Mutating an antibody Fv against a RelE/ParE family toxin

The target is a bacterial RelE/ParE family toxin from a type II toxin-antitoxin system.

Target sequence: MTENTRPIGWVRAARKALAAFPPVVQDRINSALTIAAEGSKADIAKPLTGLGPRVMQVAVRYRTDTYRAVYTTEFKEELWVLHAFKKKSKKGVRTPRLEVELLRARLGHLRLELRK

Starting Fv, with the heavy chain (HC) and light chain (LC) each numbered sequentially: VH: QVQLVQSGAEVKKPGSSVKVSCKASGGFFRGYFIGWVRQAPGQGLEWVGSVLPLYGITNYARKFQGRVTITADKSSNIAYMELTSLRFEDTAVYYCARDHGRYVFSNGKFISHPFDVWGQGTTVTVSS VL: QSALTQPPSASGSPGQSVTISCTGTYNDDDDDVYFSWYQQHAGKVPKLMIFEVYRRPSGVPDRFSGSKSGNTASLTVSGLQAEDEADYYCSSTDISSASLVFGGGTKLTVL

All structures and binding outcomes here are predictions from modeled complexes, not measurements.

The first variant is HC G108E, at a CDR-H3 glycine that only grazes target E113. Per the model, it probably impairs recognition of the target severely. No reliable pose emerges, so new contacts cannot be read. The loop may need glycine's small size or backbone freedom, and an acid beside E113 could add repulsion.

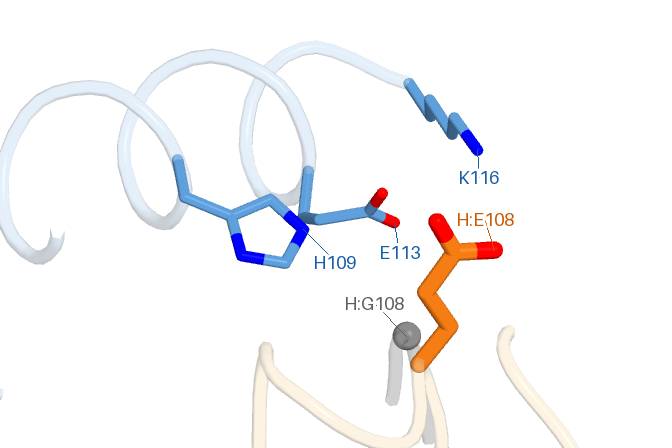
HC G108E overlaid on the earlier pose near target H109, E113 and K116, with the old side chain gray, the new one orange and target residues blue. In every panel, a dashed line is a polar contact in that particular model; some don't hold up in repeat predictions, and the text doesn't count them.

LC R55Q changes a CDR-L2 arginine that rests against target N30, on a helix. Here's the takeaway: predicted binding deteriorates sharply. The model cannot place this variant with confidence. Glutamine is shorter and uncharged, but the arginine's modest contact does not explain so large a loss.

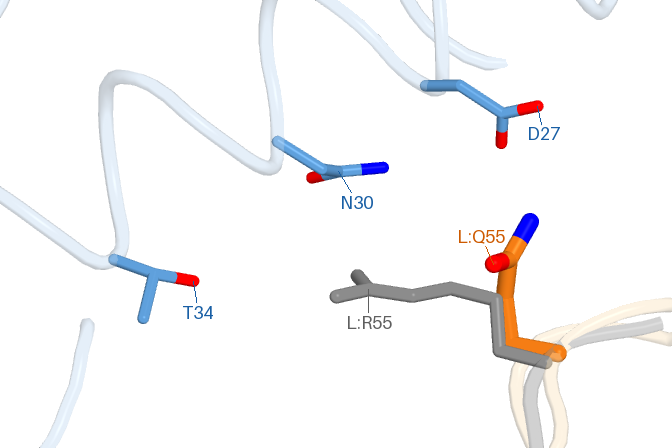
LC R55Q overlaid on the earlier pose near target D27, N30 and T34.

HC G108H returns to the glycine at the edge of target E113. Its computed effect on binding, judged against the running best, is a large reduction. Again the pose is uncertain. Since histidine fares like glutamate, crowding or backbone strain is a likelier shared cause than charge. The starting design remains the running best.

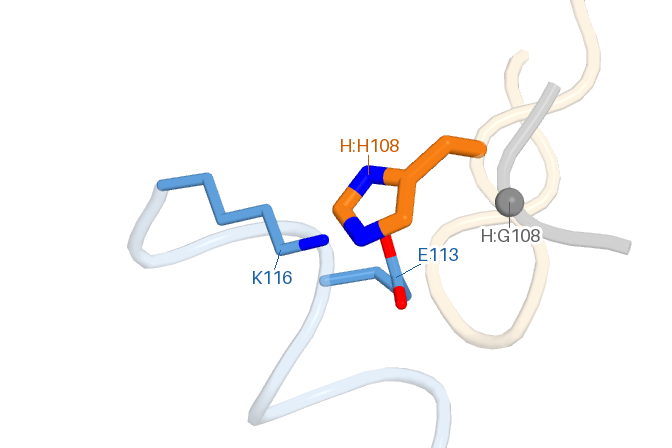
HC G108H overlaid on the earlier pose near target E113 and K116.

HC S106D replaces a CDR-H3 serine that lies against target R12. The prediction is that it strengthens binding. Aspartate keeps the contact and adds a salt bridge to R12, while LC D30 forms another with target K16. A short acid probably suits this basic stretch of the target. This variant becomes the running best.

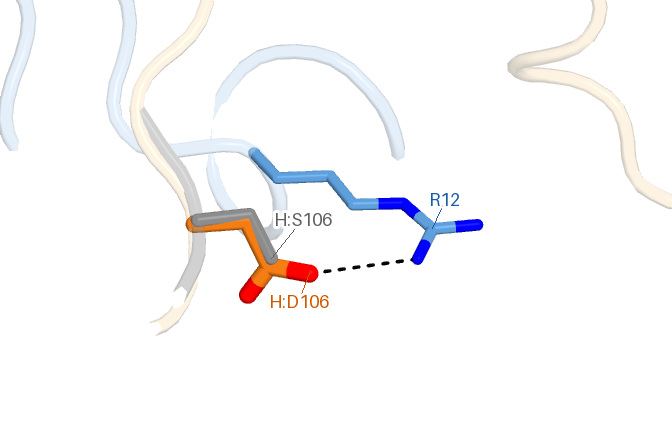
HC S106D beside target R12.

HC Y55V alters a CDR-H2 tyrosine that hydrogen-bonds to target E78 and packs against both E78 and L114. This form of the binder is predicted to grip the target less tightly. Valine still touches L114 but loses E78, and neighboring HC L54 leaves target E77. Despite new contacts elsewhere, the position seems to need a long side chain that can donate a hydrogen bond.

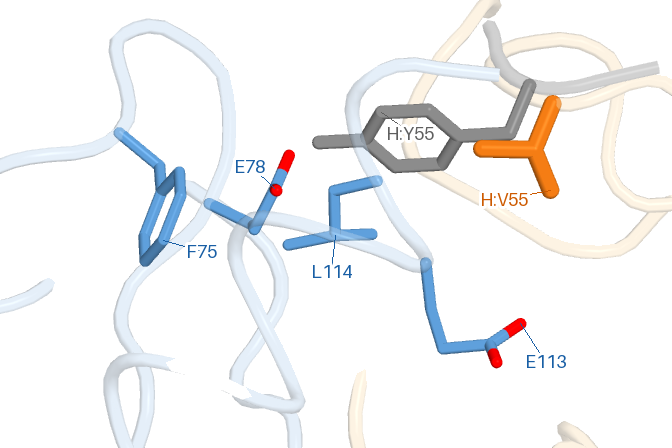
HC Y55V among target F75, E78, E113 and L114.

HC Y103A removes a CDR-H3 ring that covers target P7, G9 and W80, from a residue whose backbone pairs with target I8 and W10. Taken alone, the variant is expected to bind less tightly than the running best. Only its backbone bond to W10 survives, and HC R102 loses its own contact with W10. The ring probably both buries surface and steadies the loop along the target strand.

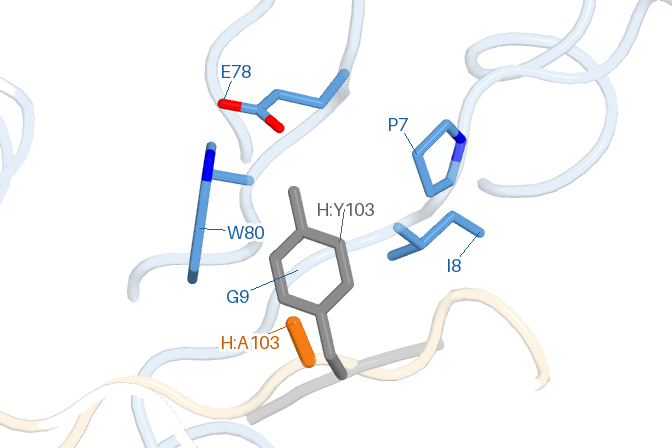
HC Y103A among target P7, I8, G9, E78 and W80.

HC G101F changes a CDR-H3 glycine that makes a backbone hydrogen bond with target I8. Per the model, it probably does great harm to recognition. No trustworthy pose is found. Where two backbones come this close, there may be little room for a side chain.

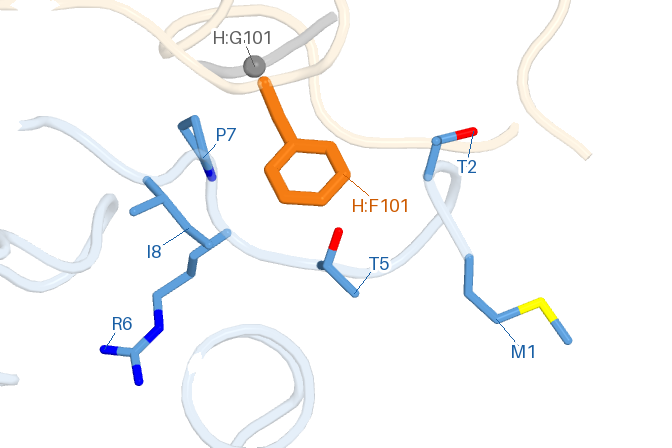
HC G101F near target M1, T2, T5, R6, P7 and I8.

HC L54V shortens a CDR-H2 leucine that leans on target E77, in a loop. The takeaway here is that modeled binding holds roughly steady. Valine still reaches E77, and HC Y103 picks up a contact with target E78. Either aliphatic side chain appears adequate, and the running best keeps leucine.

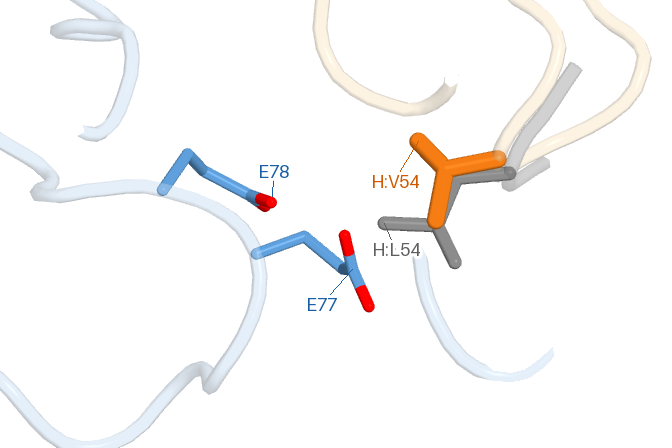
HC L54V beside target E77 and E78.

HC R102Q replaces a CDR-H3 arginine that packs against target W10. Judged against the running best, the predicted effect on binding is an improvement. Glutamine hydrogen-bonds to W10, and LC Y54 gains a hydrogen bond to target Q26, although HC F28 loses touch with target E3. The amide may fit W10 better, and shedding a positive charge may help near the target's basic helix. The mutation joins HC S106D in the running best.

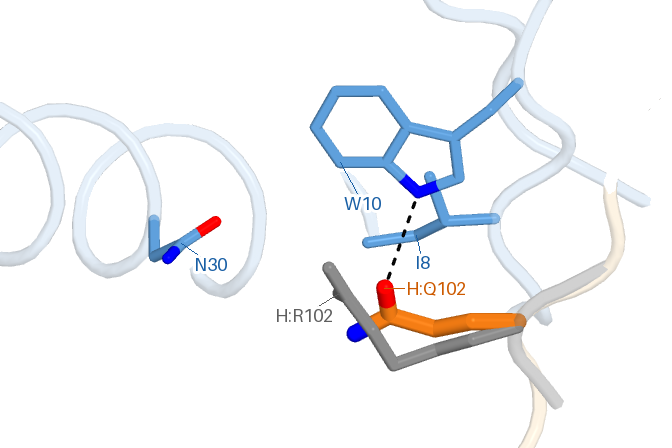
HC R102Q near target I8, W10 and N30.

HC D106W swaps out the aspartate that touches target R12 and forms a salt bridge with it. The prediction is that this weakens binding greatly. Tryptophan still lies against R12, but the salt bridge is gone. An aromatic ring can stack on arginine, yet here the charge pair seems worth more, and the added bulk may also hurt.

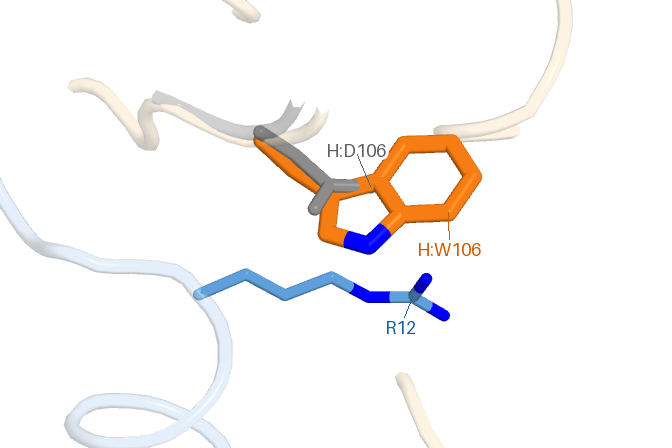
HC D106W beside target R12.

HC G101N revisits the glycine whose backbone pairs with target I8. In the model, this form of the binder grips the target far less tightly. Asparagine keeps the backbone bond and even adds contact with target P7, so the contacts do not account for the loss. Together with the phenylalanine result, this suggests a tight space or a backbone shape that favors glycine.

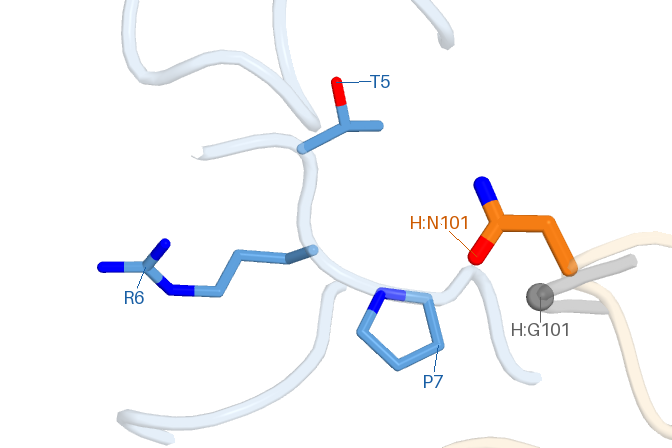
HC G101N near target T5, R6 and P7.

HC Y32R changes a CDR-H1 tyrosine that sits on target P7 and hydrogen-bonds to the backbone of target T5. Taken alone, the variant may well bind about as tightly as the running best, by the model's estimate. Arginine trades those contacts for a salt bridge with target E3, and the bond between LC Y54 and target Q26 disappears. The exchange looks roughly even, and tyrosine stays.

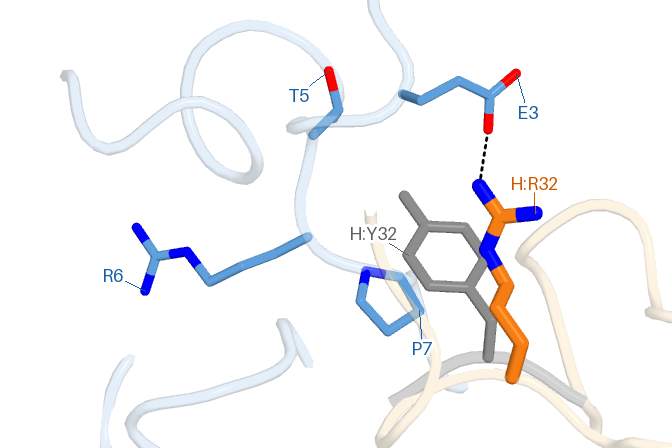
HC Y32R near target E3, T5, R6 and P7.

LC Y34L replaces a CDR-L1 tyrosine that rests on target R15. Per the model, it probably leaves recognition about intact. Leucine finds no lasting partner, and the hydrogen bonds from HC Y32 to target T5 and from LC Y54 to target Q26 drop out. These contacts apparently contribute little. The running best is unchanged.

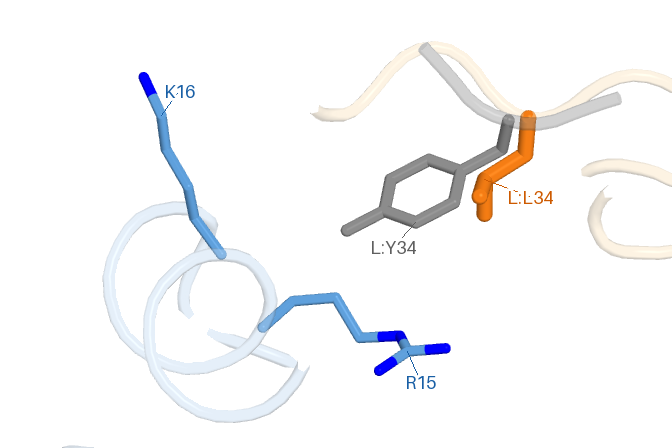
LC Y34L near target R15 and K16.

HC Y55R returns to the tyrosine that hydrogen-bonds to target E78 and lies against E78 and L114. The takeaway is that predicted binding stays about level. Arginine forms a salt bridge with E78, packs on L114 and hydrogen-bonds to the L114 backbone. Unlike valine, it has the length and the donor groups to serve both residues, which probably lets it stand in for tyrosine. It is not carried forward.

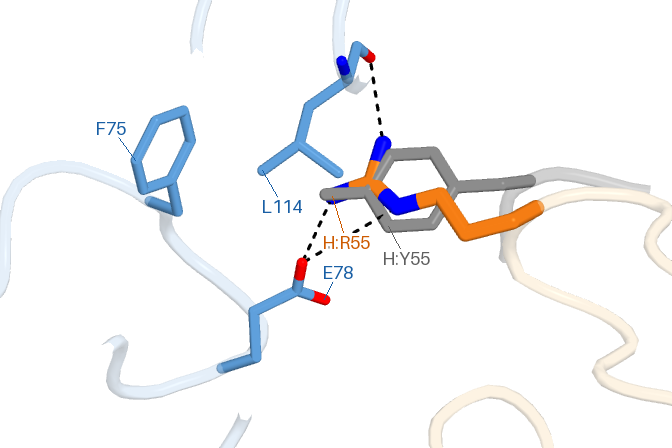
HC Y55R among target F75, E78 and L114.

HC V104Q changes a CDR-H3 valine that packs against target R12. Its modeled effect on binding, relative to the running best, is a reduction. Glutamine hydrogen-bonds to R12 and touches target R15, but the salt bridge from HC D106 to R12 is lost, as is the contact of HC Y103 with target P7. Glutamine may compete for R12, so that its new hydrogen bond displaces a more valuable interaction.

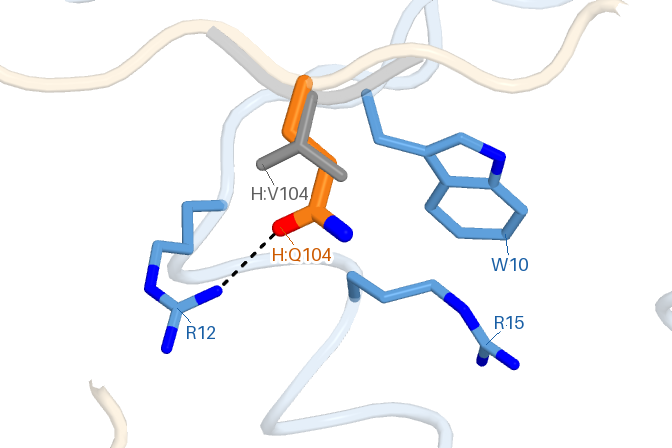
HC V104Q among target W10, R12 and R15.

LC R55V replaces the CDR-L2 arginine, which now only brushes target N30. The expectation from the model is that binding weakens. Valine makes no persistent contact, and LC Y54 loses its bond to target Q26. That bond also vanishes in neutral variants, so it is a poor explanation. Since glutamine is unfavorable too, the arginine may act through its charge or by supporting the loop.

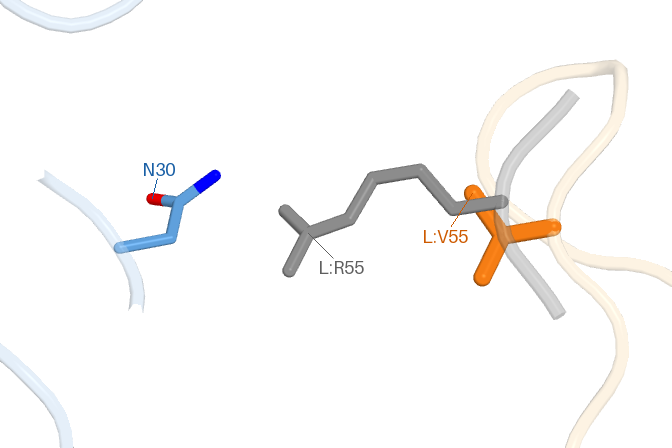
LC R55V near target N30.

HC F105Y adds a hydroxyl to a CDR-H3 ring that nestles among target W80, H109, L110 and E113, while its backbone pairs with target W10 and R12. This form of the binder is predicted to grip the target more tightly. Tyrosine keeps the backbone pairing and the packing on all but L110, and it adds hydrogen bonds to H109 and E113. The pocket's polar rim probably rewards the hydroxyl. This variant becomes the running best.

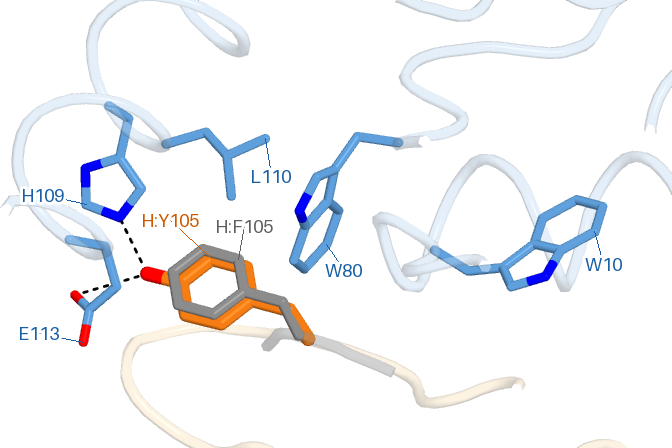
HC F105Y among target W10, W80, H109, L110 and E113.

The best design overall carries HC R102Q, F105Y and S106D, all in CDR-H3. It is predicted to bind far better than the starting design, and its interface is modeled with confidence.

Final sequence: VH: QVQLVQSGAEVKKPGSSVKVSCKASGGFFRGYFIGWVRQAPGQGLEWVGSVLPLYGITNYARKFQGRVTITADKSSNIAYMELTSLRFEDTAVYYCARDHGQYVYDNGKFISHPFDVWGQGTTVTVSS VL: QSALTQPPSASGSPGQSVTISCTGTYNDDDDDVYFSWYQQHAGKVPKLMIFEVYRRPSGVPDRFSGSKSGNTASLTVSGLQAEDEADYYCSSTDISSASLVFGGGTKLTVL

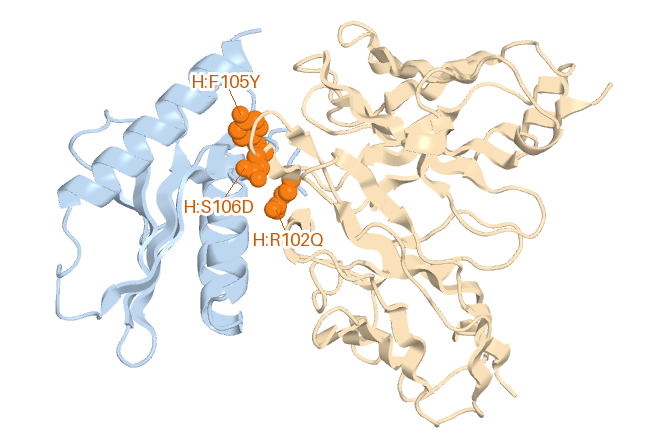
The whole final complex, with the target pale blue, the binder pale orange and the side chains that differ from the start as orange spheres.

The predictions favor a binder whose CDR-H3 runs along the target's strand, with HC G101, Y103 and Y105 pairing to the backbone from target I8 to R12. The preferred side chains are glutamine at HC 102 for target W10, a ring at HC 103 over target G9 and W80, and tyrosine at HC 105 for target H109 and E113. Target R12 is best served by an acid at HC 106, with compact, nonpolar valine at HC 104.

Farther out, target E78 and L114 favor a long hydrogen-bond donor at HC 55, either tyrosine or arginine, while HC 32, HC 54 and LC 34 tolerate the mutations tried. The predictions argue against replacing glycine at HC 101 or 108, shortening HC 55 or 103, and disturbing the salt bridge to target R12. They also favor keeping LC R55, even though its contacts do not show why.